Side-chain substitutions in a minibinder against 6-carboxy-5,6,7,8-tetrahydropterin synthase

How can a helical protein grip a surface where much of the nonpolar area comes from very small residues? This site on bacterial 6-carboxy-5,6,7,8-tetrahydropterin synthase posed that problem. Its strands offered a run of alanines and a glycine, while nearby loops mixed a leucine and a tyrosine with histidines, glutamines and charged residues. A binder had to cover the nonpolar groups while leaving the polar ones with partners or access to water.

Target sequence: MENTMYELMVRSNFAAAHQLREIGGSCEQLHGHTWKVEVFLQGEELEEKGILMDFRKVRSIVKKRIDKLDHHYLNDVLEGMNPTTENLARYLFEKLQESICSEGAKLSKIRVWESDDACVSYEKPYLVSGISYLEKKKKKKKA

Starting binder, 91 residues: NIIDEAVRRLARELFREEAEEEEEEEESGETYEERDRRFLRRFRRIFRRAERRLRASGGVSEAEIERLRRQFQEFAAWMLRDRRRRRRRRQ

Folding the sequences together gives this model.
Amino acid sequence: MENTMYELMVRSNFAAAHQLREIGGSCEQLHGHTWKVEVFLQGEELEEKGILMDFRKVRSIVKKRIDKLDHHYLNDVLEGMNPTTENLARYLFEKLQESICSEGAKLSKIRVWESDDACVSYEKPYLVSGISYLEKKKKKKKA
Amino acid sequence: NIIDEAVRRLARELFREEAEEEEEEEESGETYEERDRRFLRRFRRIFRRAERRLRASGGVSEAEIERLRRQFQEFAAWMLRDRRRRRRRRQ
């Protein structure tokens, strides 16, 4: 049986203020920053019209989440997490995973660019044939 | 620490008032230059209030206040660039 994998990516960006915390509670300077965000979905099966998921639908879902970050103070939005690029990527993955509902496509990766040449990815790769027992074991450890 | 709390308060206040003022600016006849000058006056007012509070606390040196001032001047410059970028997207 063939295992064909499609990957869909949409890109977005936003500008917001953030302040990183040091060990011991000190903070770096407040500054504004523009982030580029890449949202990846993976799937084996296409919908009836031959698409993995409509790009406009994906963009709309992503835009709704990104609008909660754009022009905001990220320290408040990320609910107490230090607003590093790593935590931003994880935050976006967790929030978008809840919003993206498709039978054939799953959110697989969020990539956040802090500059033109540096990024962080947070990912849970789509597993062929739905085998995900390793992910289920990891969830049990995170109590 | 007192300085970190002041930075957070200033950032929240600036973004809250920015949203309210942009709604008013859409209804006004002001030029973009006039709106930017009003933004800078608002920024200075908010920052002076924070300076007075920090001085009254007794725990913050003038050197630390000057460092905070420079930080917020750079942040104000960024906010102006962000305002100009957002105007282009709407148009």

All structures and binding effects described here were predicted by computation, and none was measured.

In the starting model, the binder met the target with its first and third helices. Each mutant was made from the running best, initially this design, and compared with it.

The first mutant changed arginine 85 to lysine in the third helix, where the arginine had grazed the target's Ala15 and Thr34. Predicted binding moved in no clear direction, so the starting design stayed. Lys85 brushed only Thr34, and the binder's Ala11 lost contact with target Leu30. Exchanging one long, positive side chain for another probably mattered little at so light a contact.

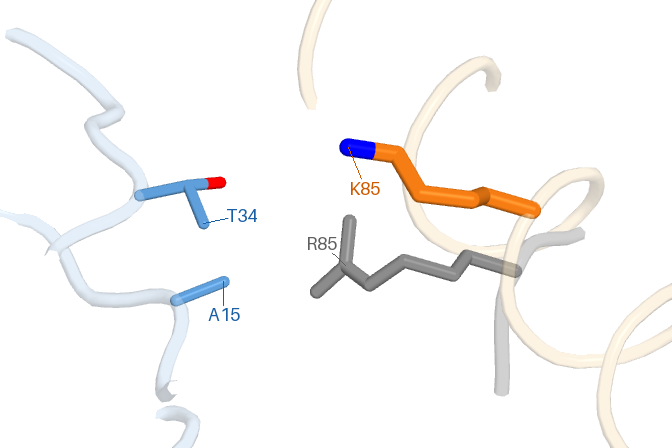
Arginine 85 to lysine near target Ala15 and Thr34, with the old side chain gray, the new one orange and target residues blue. Each close-up shows one of several predicted models, with close polar atoms joined by dashes; the description keeps to bonds found in a majority of the models.

The next mutant combined glutamine 71 to glutamate, phenylalanine 75 to leucine and aspartate 82 to proline, all in the third helix. Gln71 had rested on target Gln29 and hydrogen-bonded to the Leu30 backbone, Phe75 had covered target Ala17, Leu30 and His31, and Asp82 had hydrogen-bonded to target His71. The bottom line was poorer predicted binding, and the set was dropped. No reliable bound arrangement emerged. Proline tends to disrupt helices and cannot replace the aspartate's hydrogen bond, but any of the three could have contributed.

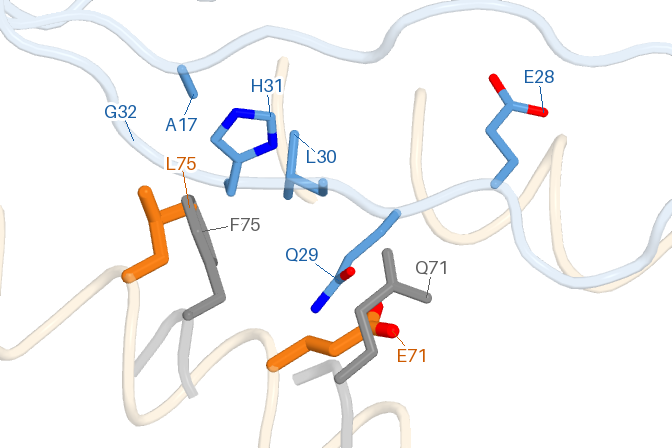
Phenylalanine 75 to leucine and glutamine 71 to glutamate, near target Ala17, Gln29, Leu30 and His31.

Arginine 12 to tyrosine, phenylalanine 75 to valine and tryptophan 78 to tyrosine came together. Arg12, in the first helix, had formed a salt bridge with target Asp76. Phe75 had lain against the target's Leu30 patch, and Trp78, a helical turn along, against target Ala15, Ala16 and Gly32. Modelled binding under these substitutions was impaired, and none was kept. The binder's placement was uncertain. Losing a charge pair and shrinking two nonpolar contacts were both plausible causes.

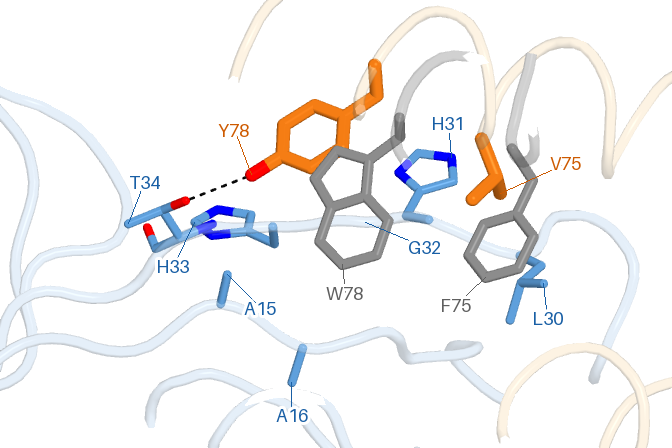
Tryptophan 78 to tyrosine and phenylalanine 75 to valine, near target Ala15, Ala16, Leu30 and Gly32.

Tryptophan 78 to threonine altered only the ring lying over target Ala15, Ala16 and Gly32. In predicted binding, this mutant was worse, and it was set aside. The model could not place it with confidence. Alanine and glycine project very little, so a binder must supply the reach, and threonine was probably too short.

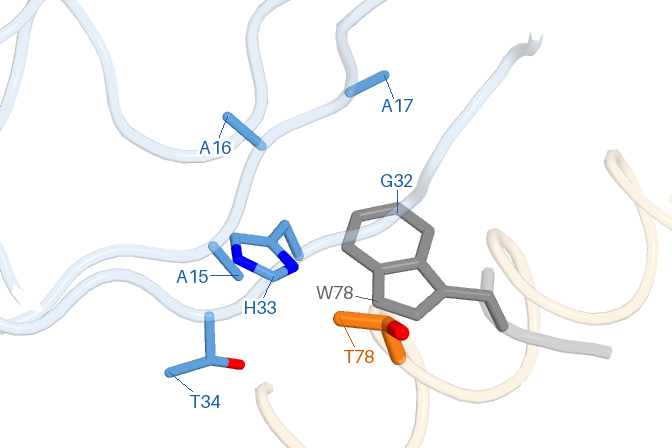
Tryptophan 78 to threonine, near target Ala15, Ala16, Gly32 and His33.

Phenylalanine 75 to tryptophan enlarged the ring that had touched target Ala17, Leu30 and His31. This substitution in the binder weakened computed binding, so Phe75 stayed. There was no dependable structure to inspect, though the double ring may have been too bulky for the space.

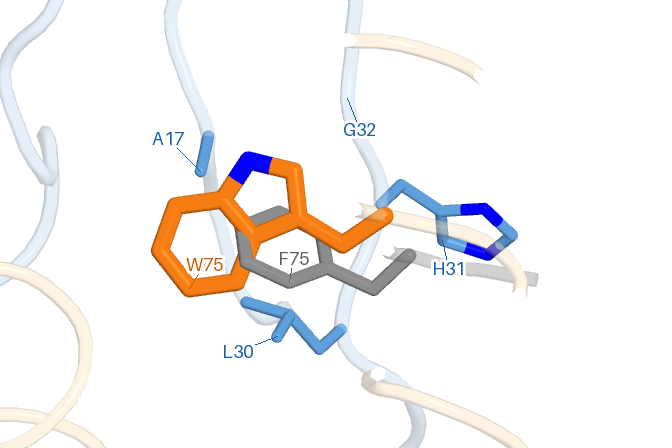
Phenylalanine 75 to tryptophan, near target Ala17, Leu30, His31 and Gly32.

Tryptophan 78 to valine put a small, wholly nonpolar side chain where the ring had met target Ala15, Ala16 and Gly32. When it was introduced, the predicted complex was weaker, and the running best stood. Its contacts could not be assigned reliably. Valine resembles threonine without the hydroxyl, which suggested that polarity alone had not been threonine's problem.

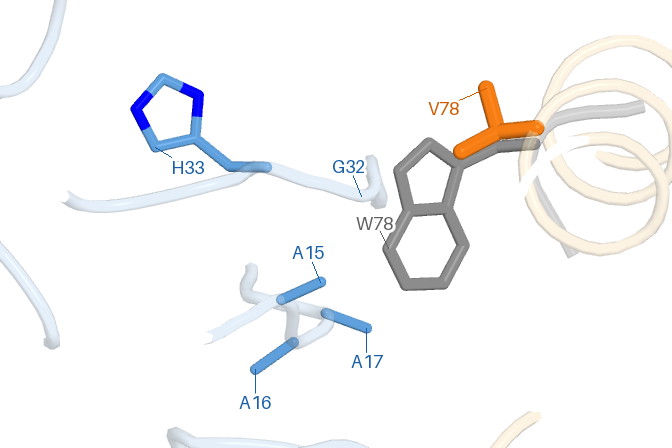
Tryptophan 78 to valine, laid onto the earlier design's pose, near target Ala15, Ala16, Gly32 and His33.

Arginine 44 to asparagine changed a second-helix residue that had made no lasting contact with the target. Expected binding went neither clearly up nor down, and the substitution was not retained. Asn44 also stayed clear of the target, which probably explained why the lost charge mattered little.

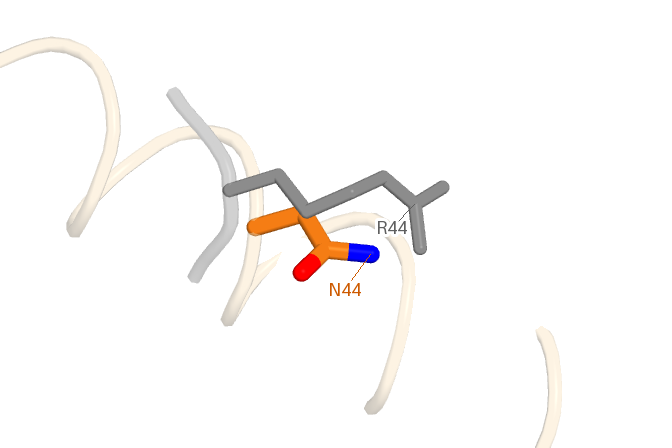
Arginine 44 to asparagine, with no target residue near enough to draw.

Tryptophan 78 to serine replaced the ring over target Ala15, Ala16 and Gly32 with a tiny polar group. The upshot was poorer predicted binding, and the mutant was discarded. It had no well-defined position on the target. Together, threonine, valine and serine suggested that this patch needed a broad side chain to cover it.

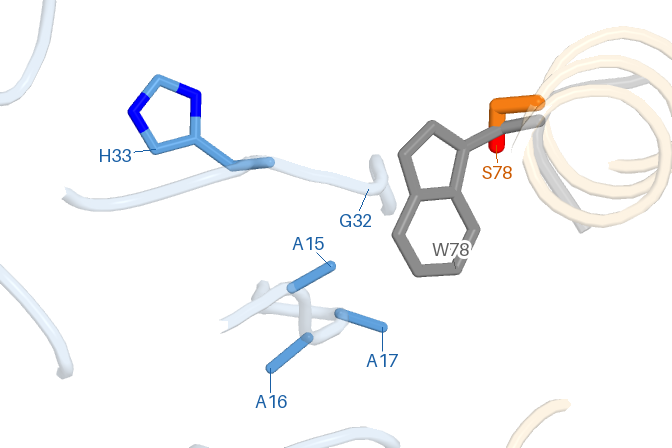
Tryptophan 78 to serine, laid onto the earlier design's pose, near target Ala15, Ala16, Gly32 and His33.

Alanine 11 to valine added two methyl groups to a first-helix residue that had touched target Leu30 and Tyr73. Predicted binding under this substitution was greatly improved, and the mutant became the running best. Val11 kept the same partners, while the binder's Arg8 gained a salt bridge with target Asp76. Valine probably filled space that alanine had left empty, perhaps seating the helix better for the charge pair.

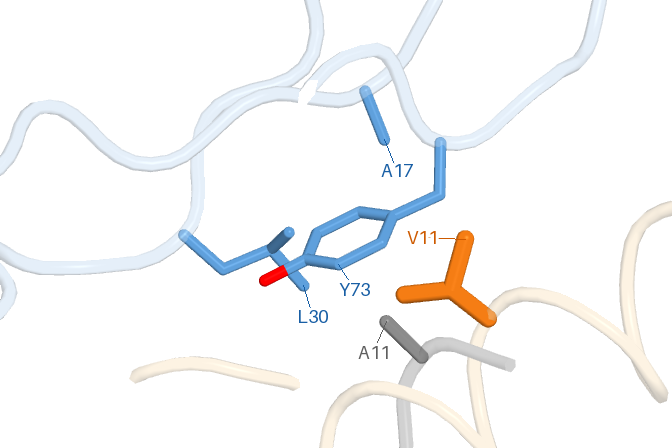
Alanine 11 to valine, near target Ala17, Leu30 and Tyr73.

Aspartate 4 to serine, valine 11 to threonine and glutamine 71 to glycine followed as a set. Asp4 had skimmed target Cys27, Val11 had pressed on target Leu30 and Tyr73, and Gln71 had touched target Gln29 and Leu30, hydrogen-bonding to the latter's backbone. In modelled binding, the mutant was far worse, and it was dropped. No trustworthy pose was found. Threonine may have buried a hydroxyl unfavorably, and glycine both removes a side chain and loosens helices, but the effects could not be separated.

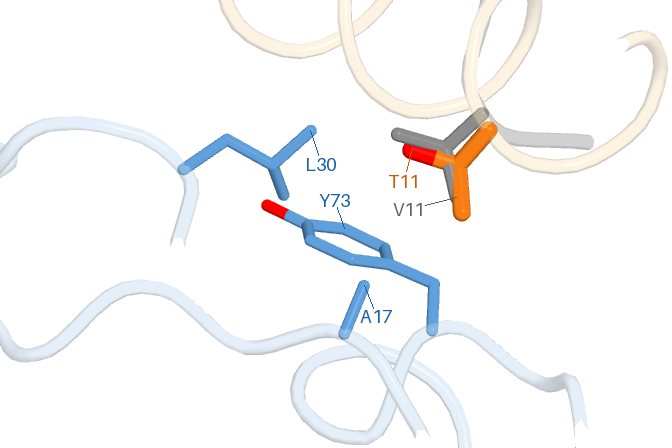
Valine 11 to threonine, near target Ala17, Leu30 and Tyr73.

Another mutant carried arginine 12 to histidine, glutamate 74 to leucine and phenylalanine 75 to asparagine. Arg12 had paired with target Asp76, Glu74 had just reached target Gln29, and Phe75 had covered target Ala17, Leu30, His31 and Gly32. These substitutions sharply weakened predicted binding and were not kept. The bound geometry was unresolved. Histidine is shorter than arginine and usually neutral, and asparagine is small and polar, so both the salt bridge and the nonpolar packing may have suffered.

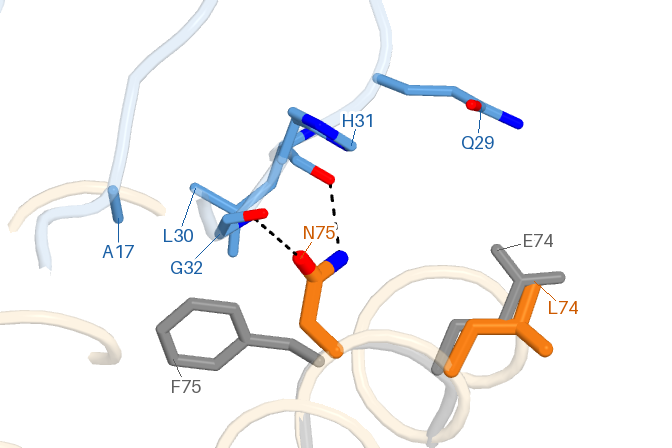
Phenylalanine 75 to asparagine and glutamate 74 to leucine, near target Ala17, Gln29, Leu30 and Gly32.

Tryptophan 78 to phenylalanine trimmed the ring system that now touched target Ala15, Ala16, Gly32 and His33. With this change, the predicted complex was tighter, and Phe78 joined Val11 in the running best. Phe78 kept all those partners except Ala16. The binder's Phe15 picked up target Ala16, Val11 reached target Ala17, and Arg85 hydrogen-bonded to target Asn13, although Phe75 lost target His31. The smaller ring may have preserved a flat covering face while letting both helices settle closer.

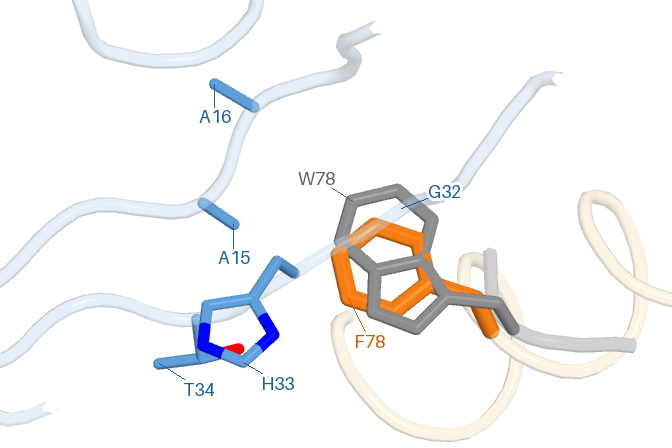
Tryptophan 78 to phenylalanine, near target Ala15, Ala16, Gly32 and His33.

Glutamate 25 to aspartate, in the first helix, was paired with tyrosine 32 to alanine, in the second. Neither old residue had touched the target consistently. Predicted binding moved downward, and the pair was rejected. The new residues made no regular contact either, and the binder's Arg85 lost its packing against target Thr34. The contacts did not readily explain this result, though the binder's own fold may have been disturbed.

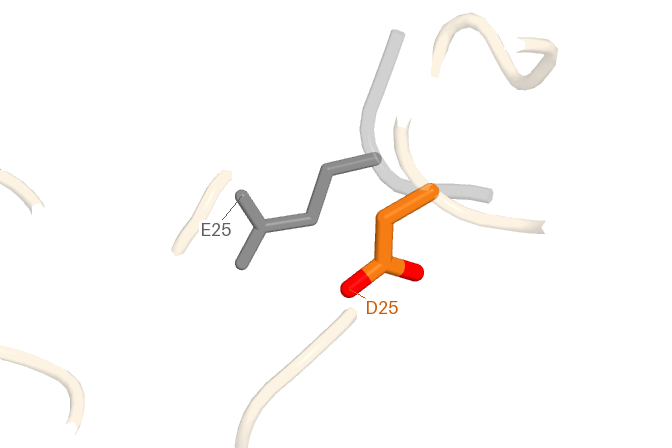
Glutamate 25 to aspartate, with no target residue near enough to draw.

Next came phenylalanine 15 to tyrosine, phenylalanine 75 to serine and arginine 89 to leucine. Phe15, in the first helix, had sat among target Ala16, Ala17, His71 and His72. Phe75 had met target Ala17, Leu30 and Gly32, and Arg89 had grazed target Asn13. The net result was much poorer expected binding, so the running best was unchanged. The model gave no convincing placement. A hydroxyl crowded in at position 15 or the missing ring at 75 could each have been costly.

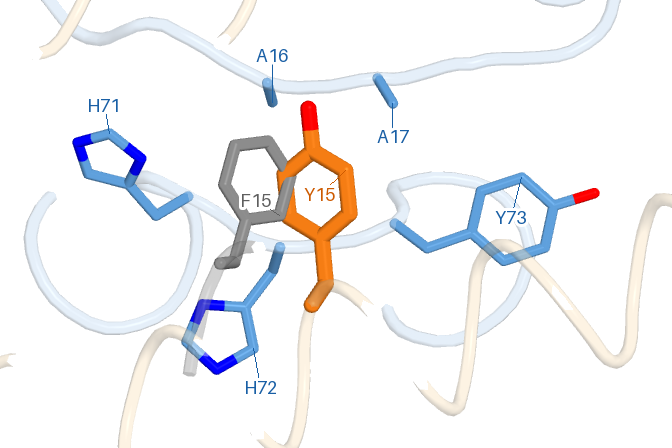
Phenylalanine 15 to tyrosine, near target Ala16, Ala17, His71, His72 and Tyr73.

Valine 11 to alanine restored the original residue where valine had been touching target Ala17, Leu30 and Tyr73. Computed binding under this reversal was severely impaired, and Val11 stayed. Ala11 reached only Tyr73. The binder also lost the Arg8 salt bridge to target Asp76, the Phe15 contact with target Ala16 and the Arg85 hydrogen bond to target Asn13. Such scattered losses supported the idea that valine helped seat the whole interface.

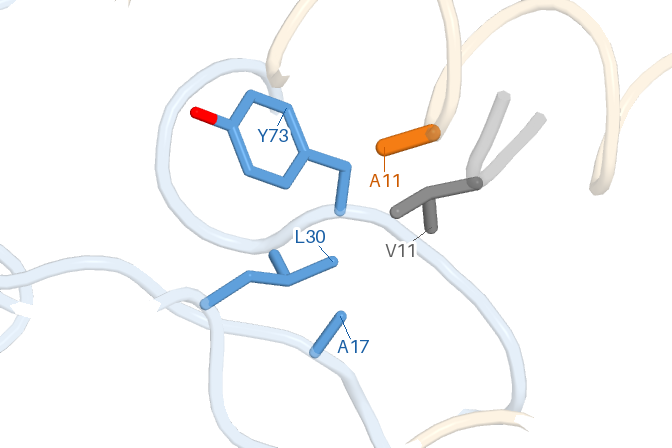
Valine 11 to alanine, near target Ala17, Leu30 and Tyr73.

Valine 7 to isoleucine and glutamate 22 to glutamine, in the first helix, accompanied arginine 89 to glutamate in the third. Val7 had rested on target Leu30, Glu22 had lacked a regular partner, and Arg89 had brushed target Asn13. In predicted binding, this mutant was improved, and all three entered the running best. Ile7 touched target Gln19 as well as Leu30, Gln22 lightly met target His71, and Glu89 still brushed Asn13. Isoleucine's extra carbon may have helped, as may reduced repulsion in the binder's arginine-rich tail, but neither was tested alone.

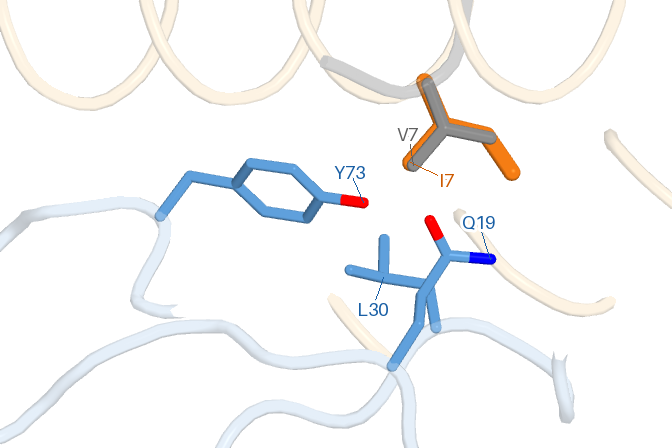
Valine 7 to isoleucine, near target Gln19, Leu30 and Tyr73.

Arginine 12 to lysine and leucine 14 to valine were made together in the first helix. Arg12 had formed its salt bridge with target Asp76, while Leu14 had made no sustained target contact. When both were introduced, the modelled complex was tighter, and the mutant became the running best. Lys12 kept the salt bridge, Val14 stayed off the target, and the binder's Asp4 gained a hydrogen bond to target Gln19. A small adjustment of the helix was plausible, but neither substitution could be credited individually.

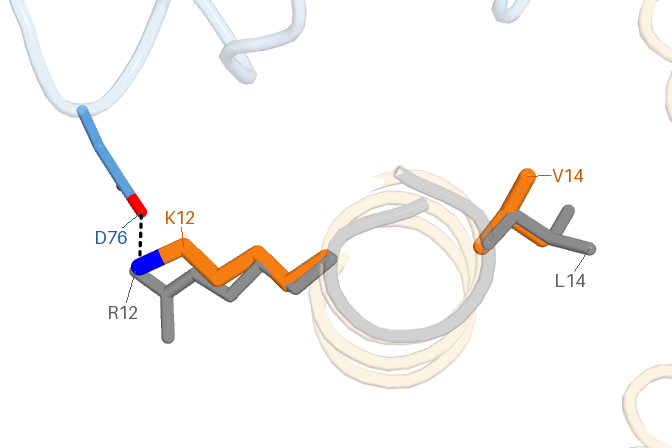
Arginine 12 to lysine and leucine 14 to valine, shown with target Asp76.

That mutant was the overall best, with a confidently modelled interface and far better predicted binding than the start. It carried the new residues Ile7, Val11, Lys12, Val14, Gln22, Phe78 and Glu89.

Final binder sequence: NIIDEAIRRLVKEVFREEAEEQEEEEESGETYEERDRRFLRRFRRIFRRAERRLRASGGVSEAEIERLRRQFQEFAAFMLRDRRRRRRERQ

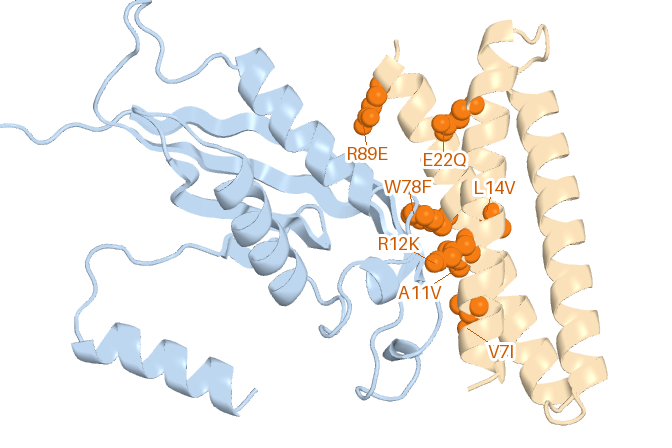
The whole final complex, with the target pale blue, the binder pale orange and side chains that differ from the start as orange spheres.

Against this target, the predictions favored a closely fitted nonpolar core. The clearest preferences in the binder were valine at 11, against target Ala17, Leu30 and Tyr73, and phenylalanine at 78, across target Ala15, Gly32 and His33. The binder's Ile7, Phe72 and Phe75 gathered around target Leu30, while Phe15 spanned target Ala16, Ala17, His71 and His72.

Around that core, the favored design had matching polar groups, though their separate contributions were less certain. Positive side chains at binder positions 8 and 12 paired with target Asp76, and Asp4 engaged target Gln19 and Arg21. Gln71 hydrogen-bonded to the target's Leu30 backbone, Asp82 and Arg86 to target His71, and Arg85 and Glu89 to target Asn13. Arg86 also paired with target Asp70.

The predictions disfavored alanine at 11, small side chains at 78 and tryptophan at 75, along with every combination that shrank Phe75, added a polar group to the core, or put proline or glycine in the third helix. They favored matching each nonpolar side chain to its space, which meant a step up in size at 11 and a smaller aromatic ring at 78.